Researcher: The target is very short patch repair endonuclease: MADVVDQATRSRMMSGIRGKNTRPEMALRKALHRSGLRYRLHGAHLPGRPDMVLSSRRAVILVHGCFWHRHAGCHWCSTPASRPEFWAAKFDRNMTRDCEVVDALHAEGWRVAIVWECGLRAAYLNETVERVLAWVWSESGDFESDVVRPRVDSPLTRRASL

The starting minibinder is: MNQKALEELLEARDKMVESGMDEDAVERFQDAALRLAEAMGMDDDVGEYVFNRVMAYDEDEGSRELNRLIDVMEKSGATTLDEFEDAFENQ

Predicted complex (target, then binder):
């Protein structure tokens, strides 16, 4: 039932509004498909249920939202002003869970890519895709995409630089 | 402006504030911001920018910031983050 709900939600998003830009995850999926890679969506029995599984390359790809998964130094990784203790605990649990997922995937013999959504936005997508493809075809261990837009925590600092 | 997506965003904002920033309500607000940007033909990162700006302020300031952001979404014609941010910063 959860898979059916996910499919219905995805179909609705694809059919109703998608005459233009697609979500960054979809852009990555399309680019990998065009390159000739064969992958399965949502490794249902794998730790962390990776977004893409490339069995022939012993590789999995996890696409992480920068806010929820706490992409260090990233523009999209703001800290909520309200309820700071609640959010600190929530983010600590998320980061701990993310580490446990990677460890479990490694224990099962997988190479792991963490692709941050900031790198999948239009301005950076092509470079990120090329780096992911290079990693997939290599025998290298893990991959992690860059911070493509660094956080500017102080408006004064950003404005003063201009 | 897509009125249905805007109404959903404002409802999600109200529920987020009423709940004291409950995690599920924050996720719904984030999703609503992304859906409004999409409905307006804007890049996903505009919706994410709206979400992040609002979350960086307390509830009262965040609500005022959201209203300013919505006004720019309505009036600017921006579709990319750089265009949107320029419009928002320059009034």
């Amino acid at each position: 039932m959860a898979d059916v709900v996910d499919q219905a939600t995805r179909s609705r998003m694809m059919s109703g509004i998608r005459g233009k830009n697609t979500r960054p995850e979809m852009a990555l999926r399309k680019a990998l498909h065009r390159s000739g890679l064969r992958y399965r969506l949502h490794g249902a029995h794998l730790p962390g249920r990776p977004d893409m599984v490339l069995s022939s390359r012993r590789a999995v790809i996890l696409v992480h939202g920068c806010f929820w998964h706490r992409h260090a130094g990233c523009h999209w990784c703001s800290t909520p002003a309200s309820r700071p203790e609640f959010w600190a605990a929530k983010f600590d649990r998320n980061m701990t869970r993310d580490c446990e997922v990677v460890d479990a995937l490694h224990a099962e013999g997988w190479r792991v890519a963490i692709v941050w959504e900031c790198g999948l936005r239009a301005a950076y997508l092509n470079e990120t895709v090329e780096r992911v493809l290079a990693w997939v075809w290599s025998e290298s261990g893990d991959f992690e995409s860059d911070v493509v837009r660094p956080r500017v925590d102080s408006p004064l600092t950003r404005r003063a630089s201009l | 402006m897509n009125q249905k997506a805007l109404e959903e965003l404002l409802e999600a904002r109200d529920k987020m504030v009423e709940s004291g920033m409950d995690e599920d309500a924050v996720e719904r607000f984030q999703d609503a911001a992304l859906r409004l940007a999409e409905a307006m033909g804007m890049d996903d990162d505009v919706g994410e920018y709206v979400f992040n700006r609002v979350m960086a302020y307390d509830e009262d300031e965040g609500s005022r910031e959201l209203n300013r952001l919505i006004d720019v979404m309505e009036k600017s014609g921006a579709t990319t983050l750089d265009e949107f941010e320029d419009a928002f910063e320059n009034q």

Modeller: Every structure here, and every verdict on whether binding rises, falls or holds, is computed rather than measured.

Researcher: Binder methionine 42 sits in a loop, without steady target contact. Evaluate methionine 42 to aspartate.

Modeller: Predicted affinity drops sharply, and no reliable bound arrangement emerges. Contacts don't explain this; perhaps the charge disturbs the binder's own fold.

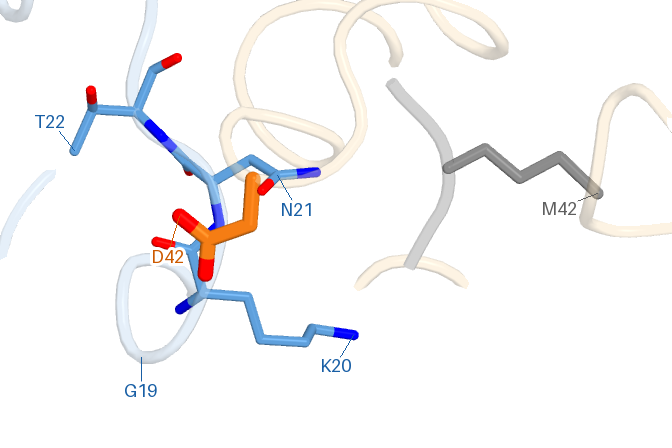
Methionine 42 to aspartate on the parent's pose, with the old side chain gray, the new orange, and target residues, including Lys20 and Asn21, blue. Each close-up shows one of several predicted models, with close polar atoms joined by dashes; the text goes by what most predictions agree on, which may be fewer bonds.

Researcher: How would binding shift with methionine 21 to glutamine plus glutamate 23 to arginine? The loop methionine grazes target Ser82, Arg83, Phe86 and Trp87; the helix 2 glutamate contacts target Trp68 and salt-bridges Lys90.

Modeller: It would likely weaken greatly. The mutant cannot be placed confidently. Arginine may repel target Lys90, but either replacement could be responsible.

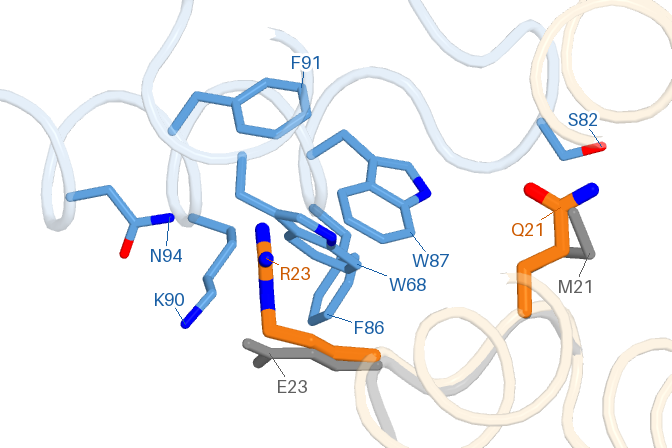
Methionine 21 to glutamine and glutamate 23 to arginine on the parent's pose, with target Trp68, Trp87 and Lys90.

Researcher: Glutamate 27, in helix 2, rests against target Trp68. Is glutamate 27 to arginine worth synthesizing for tighter binding?

Modeller: Yes, the predicted gain is large, and this becomes the parent. Arginine contacts the same tryptophan, whose electron-rich ring plausibly prefers a positive neighbor.

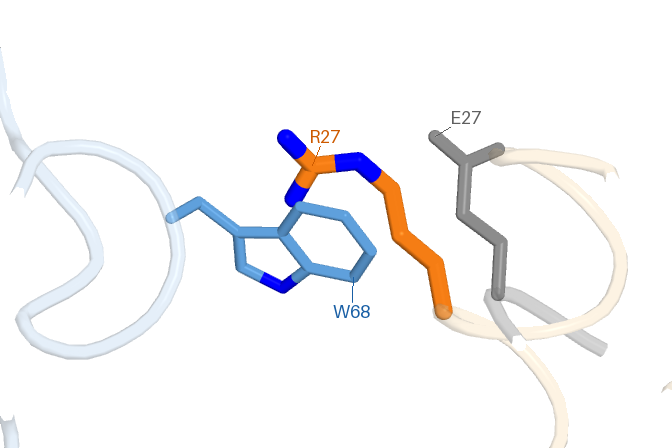
Glutamate 27 to arginine, with target Trp68.

Researcher: Evaluate aspartate 58 to threonine, at a loop position that skims target Ser82.

Modeller: There is no discernible effect on predicted affinity. Threonine only brushes target Ala81 and Ser82, probably too lightly to matter, so aspartate stays.

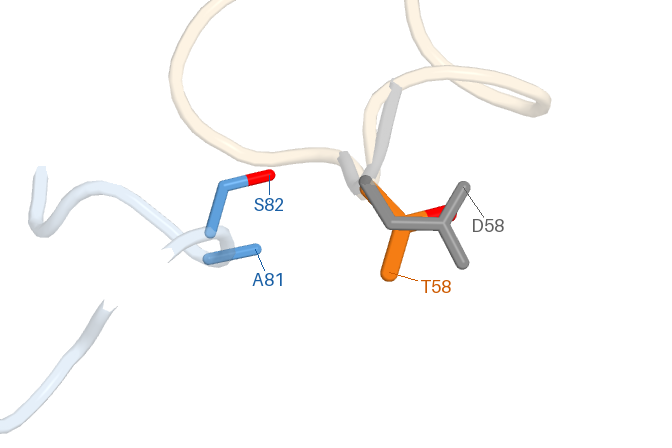
Aspartate 58 to threonine on the mutant's pose, with target Ala81 and Ser82.

Researcher: Methionine 55, in helix 3, lies against target Pro80 and Trp87 and shares a backbone hydrogen bond with Ala81. How would binding respond to methionine 55 to glutamate?

Modeller: It would likely weaken severely. No convincing complex is predicted, presumably because burying a charge in this nonpolar patch is costly.

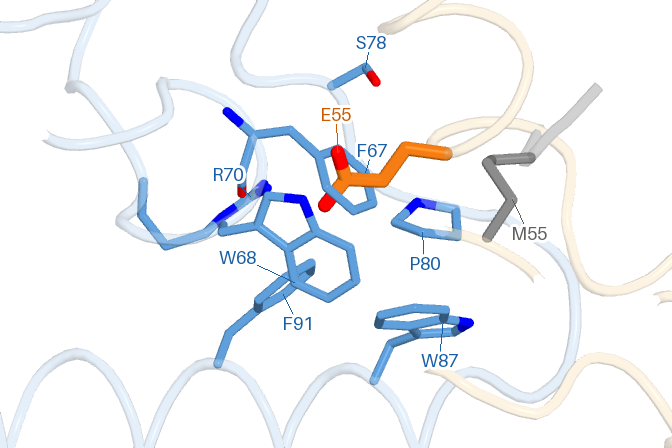
Methionine 55 to glutamate on the parent's pose, with target Phe67, Pro80 and Trp87.

Researcher: Is aspartate 31 to asparagine worth making? This helix 2 aspartate just reaches target Arg18.

Modeller: Probably not; computed binding looks unchanged, so the parent stands. Asparagine has no persistent target contact, suggesting the original one contributes little.

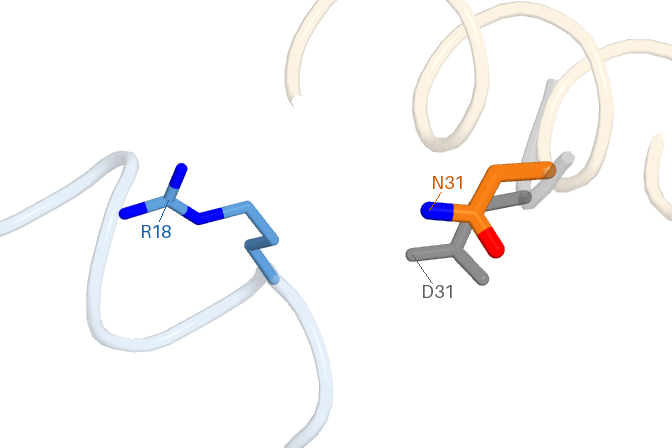
Aspartate 31 to asparagine, with target Arg18.

Researcher: Glutamate 48, in helix 3, contacts target Trp76 and salt-bridges Arg121. Assess glutamate 48 to asparagine.

Modeller: Predicted affinity decreases. The shorter, neutral side chain keeps target Trp76 but loses Arg121. A new salt bridge between binder Asp44 and target Arg23 apparently cannot compensate.

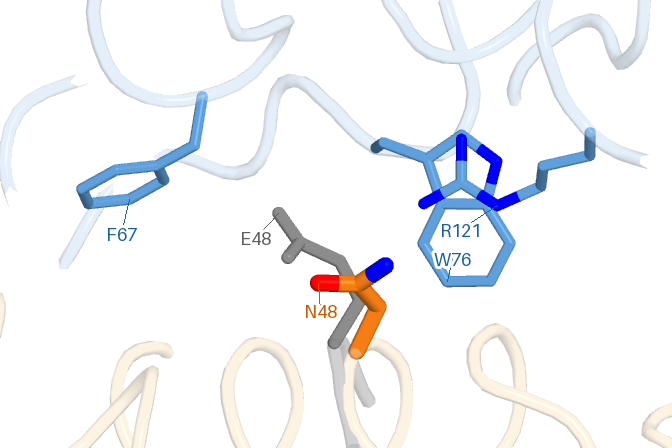
Glutamate 48 to asparagine, with target Phe67, Trp76 and Arg121.

Researcher: How would binding shift with arginine 35 to aspartate plus aspartate 45 to glutamate? The helix 2 arginine grazes target Ile17; the helix 3 aspartate meets target Trp76 and Arg121.

Modeller: It is predicted to strengthen, and both replacements enter the parent. Binder Asp35 salt-bridges target Arg23, while binder Glu45 keeps target Trp76 and salt-bridges Arg149. Binder Glu23 stops packing against target Lys90. Better charge pairing seems the cause, though neither replacement can be credited alone.

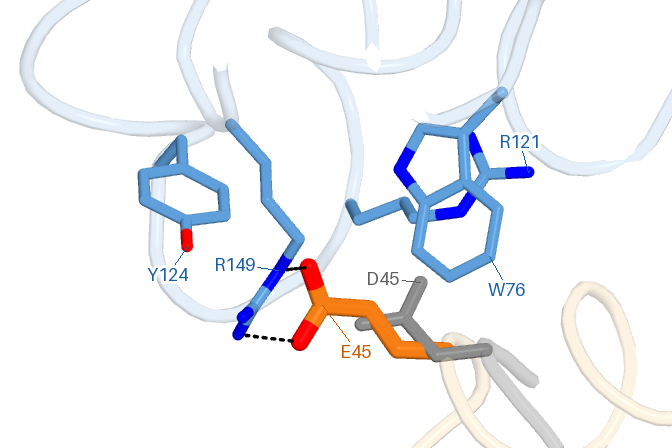
Aspartate 45 to glutamate, with target Trp76, Arg121 and Arg149.

Researcher: Is arginine 27 to glutamate with phenylalanine 51 to arginine worth synthesizing? The existing arginine touches target Trp68, and the helix 3 phenylalanine touches target Phe67.

Modeller: No, it is expected to bind far worse, with no dependable placement. It reverses a favorable replacement and puts charge into an aromatic contact; both may hurt.

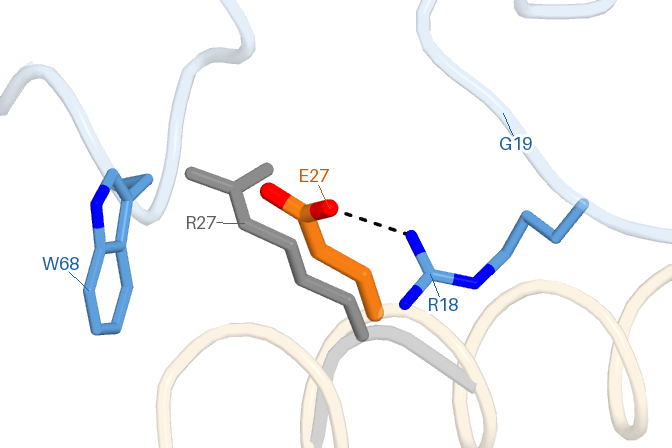
Arginine 27 to glutamate, with target Arg18 and Trp68.

Researcher: Leucine 81, in helix 5, leans on target Trp76 and Arg149. Evaluate leucine 81 to tryptophan.

Modeller: Modelled affinity is about the same, so leucine stays. Tryptophan adds contact with target His75, binder Glu23 regains its packing against target Lys90, and binder Asn52 gains hydrogen bonds to target Trp76 and Ser78. Why these bring no benefit is unclear.

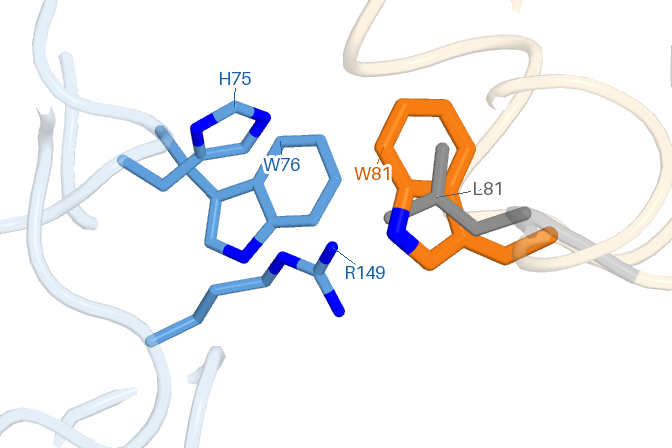
Leucine 81 to tryptophan, with target His75, Trp76 and Arg149.

Researcher: Asparagine 52, in helix 3, touches and hydrogen-bonds target Ser78. What would asparagine 52 to histidine do to binding?

Modeller: No shift is predicted, and the parent remains. Histidine keeps that bond, contacts target Phe67 and Trp76, and hydrogen-bonds the latter's backbone. The cost of burying a larger polar group may offset these additions.

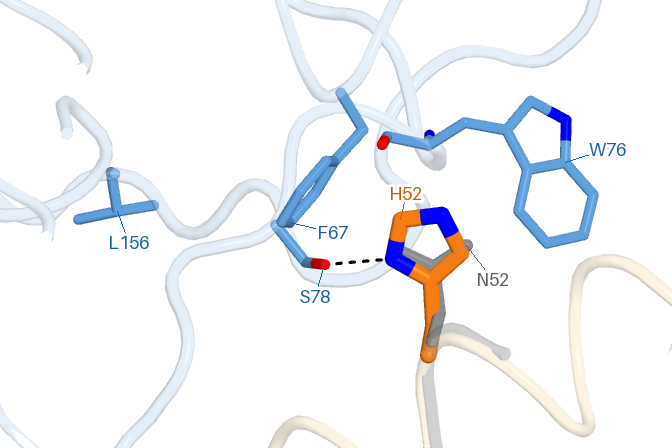
Asparagine 52 to histidine, with target Phe67, Trp76 and Ser78.

Researcher: Is alanine 56 to threonine worth making? This helix 3 alanine lightly touches target Thr79 and Ala81.

Modeller: Likely yes; predicted binding improves, and the replacement is kept. Threonine adds only a glancing contact with target Ser78, so the contacts leave the gain largely unexplained.

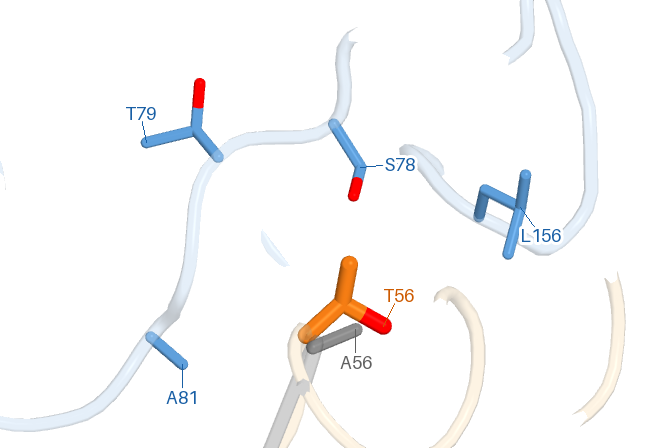
Alanine 56 to threonine, with target Ser78, Thr79 and Ala81.

Researcher: Assess leucine 81 to tyrosine, where leucine still rests on target Trp76 and Arg149.

Modeller: Computed affinity increases, making this the parent. Tyrosine keeps both contacts and hydrogen-bonds target His75. The binder shifts, its Glu45 packing against target Arg149 and its Asp44 losing a salt bridge to target Arg121. Since tryptophan brings no gain, the hydrogen bond may matter more than ring size.

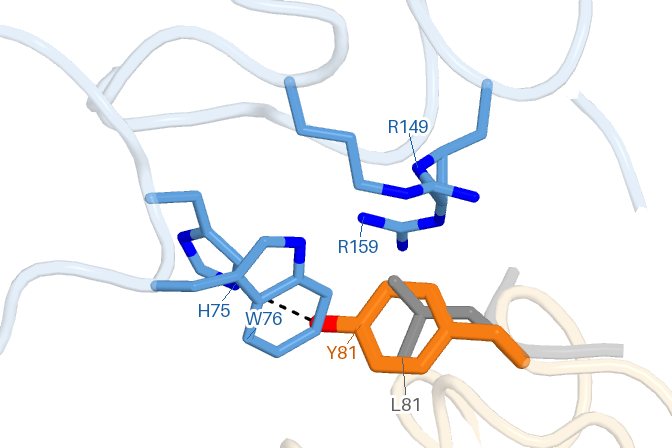
Leucine 81 to tyrosine, with target His75, Trp76 and Arg149.

Researcher: Aspartate 24, in helix 2, has no lasting target contact. How would binding shift with aspartate 24 to histidine?

Modeller: It is expected to hold level, so aspartate stays. Histidine merely skims target Ile17, suggesting a peripheral position.

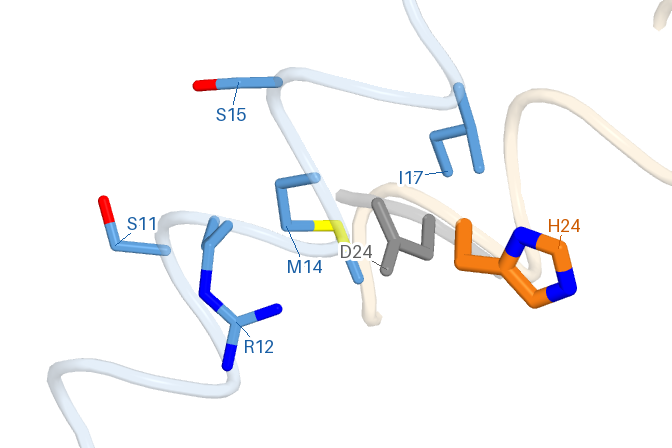
Aspartate 24 to histidine, with target Met14, Ser15 and Ile17.

Researcher: Is arginine 27 to glutamate plus glutamate 45 to aspartate worth synthesizing? Binder Arg27 contacts target Trp68; binder Glu45 contacts target Trp76 and Arg121 and salt-bridges Arg149.

Modeller: No, predicted binding is worse. The binder repositions: its Glu27 still meets target Trp68, while its Asp45 keeps target Trp76 but pairs with Arg121 instead of Arg149. Losing the arginine probably hurts, given its earlier effect alone; the aspartate's share is uncertain.

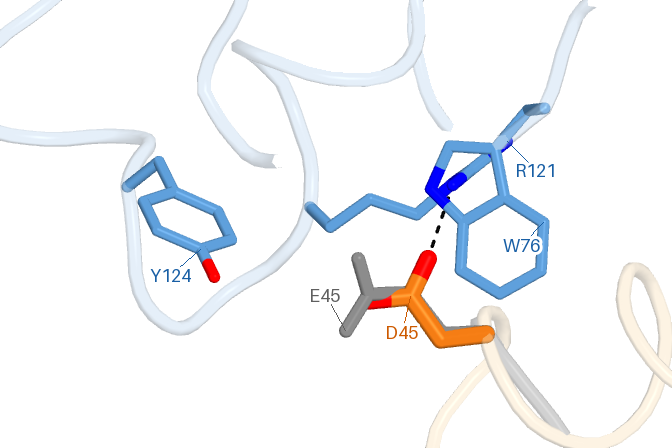
Glutamate 45 to aspartate on the mutant's pose, with target Trp76, Arg121 and Tyr124.

Researcher: Evaluate glutamate 45 to arginine, replacing that same partner of target Trp76, Arg121 and Arg149.

Modeller: Predicted affinity falls steeply. Arginine keeps target Trp76 and Arg121 but loses Arg149, which pairs with binder Glu85. As the binder moves, its Asp44 stops packing against target Arg121, and its Tyr49 against target Trp76. Repulsion from the two target arginines is a plausible cause.

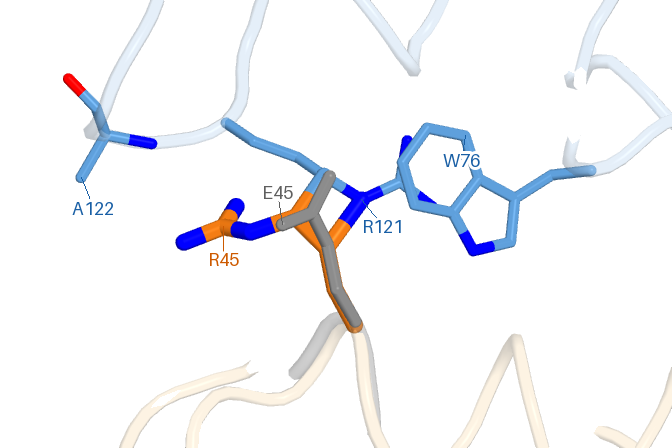
Glutamate 45 to arginine on the mutant's pose, with target Trp76, Arg121 and Ala122.

Researcher: How would binding change with phenylalanine 51 to leucine, where the ring lies against target Phe67?

Modeller: It is predicted to weaken greatly. Leucine makes no stable target contact, and the binder shifts. Hydrophobicity alone seems insufficient without the ring's reach and flat face.

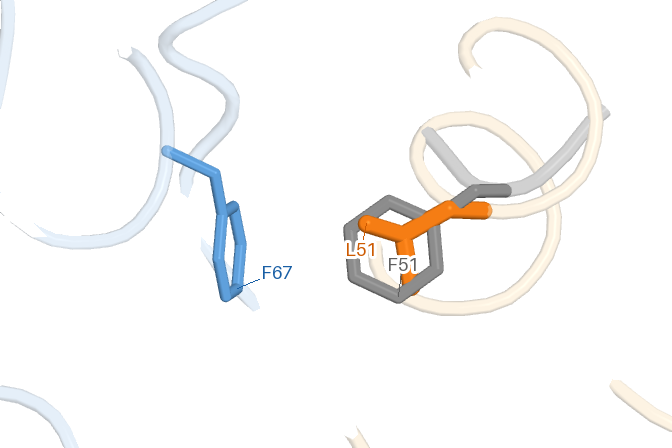
Phenylalanine 51 to leucine, with target Phe67.

Researcher: Which design ranks best overall?

Modeller: The one combining glutamate 27 to arginine, arginine 35 to aspartate, aspartate 45 to glutamate, alanine 56 to threonine and leucine 81 to tyrosine. Its interface is confidently modelled, and its predicted binding is far better than the starting design's. Its sequence is: MNQKALEELLEARDKMVESGMDEDAVRRFQDAALDLAEAMGMDDEVGEYVFNRVMTYDEDEGSRELNRLIDVMEKSGATTYDEFEDAFENQ

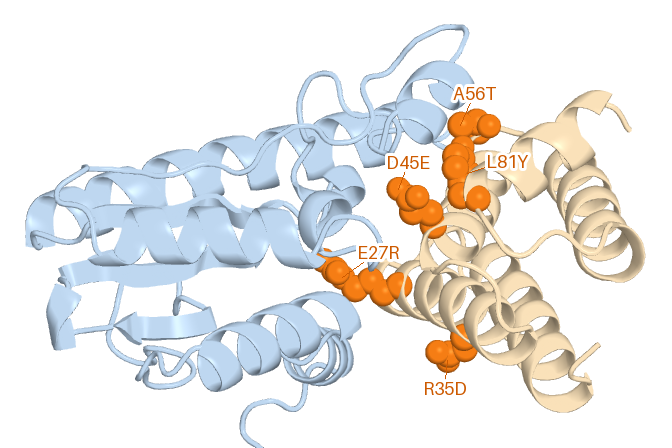
The final complex, with the target pale blue, the binder pale orange and side chains that differ from the start as orange spheres.

Researcher: What does this target want from a binder?

Modeller: The predictions favor close packing against its aromatic residues: phenylalanine at binder position 51 for target Phe67, methionine at 55 for target Pro80 and Trp87, arginine at 27 for target Trp68, and tyrosine at 81 for target Trp76, with a hydrogen bond to His75. They also favor acidic partners for its arginines: glutamate at 48 for target Arg121 and, supported as a pair, aspartate at 35 and glutamate at 45 for target Arg23 and Arg149. Threonine is preferred to alanine at 56, while 24, 31, 52 and 58 tolerate the replacements tried.

On the binder, the predictions argue against positive charge at 45, negative charge at 27, 42 or 55, losing the ring at 51, and exchanging Met21 and Glu23 together for glutamine and arginine.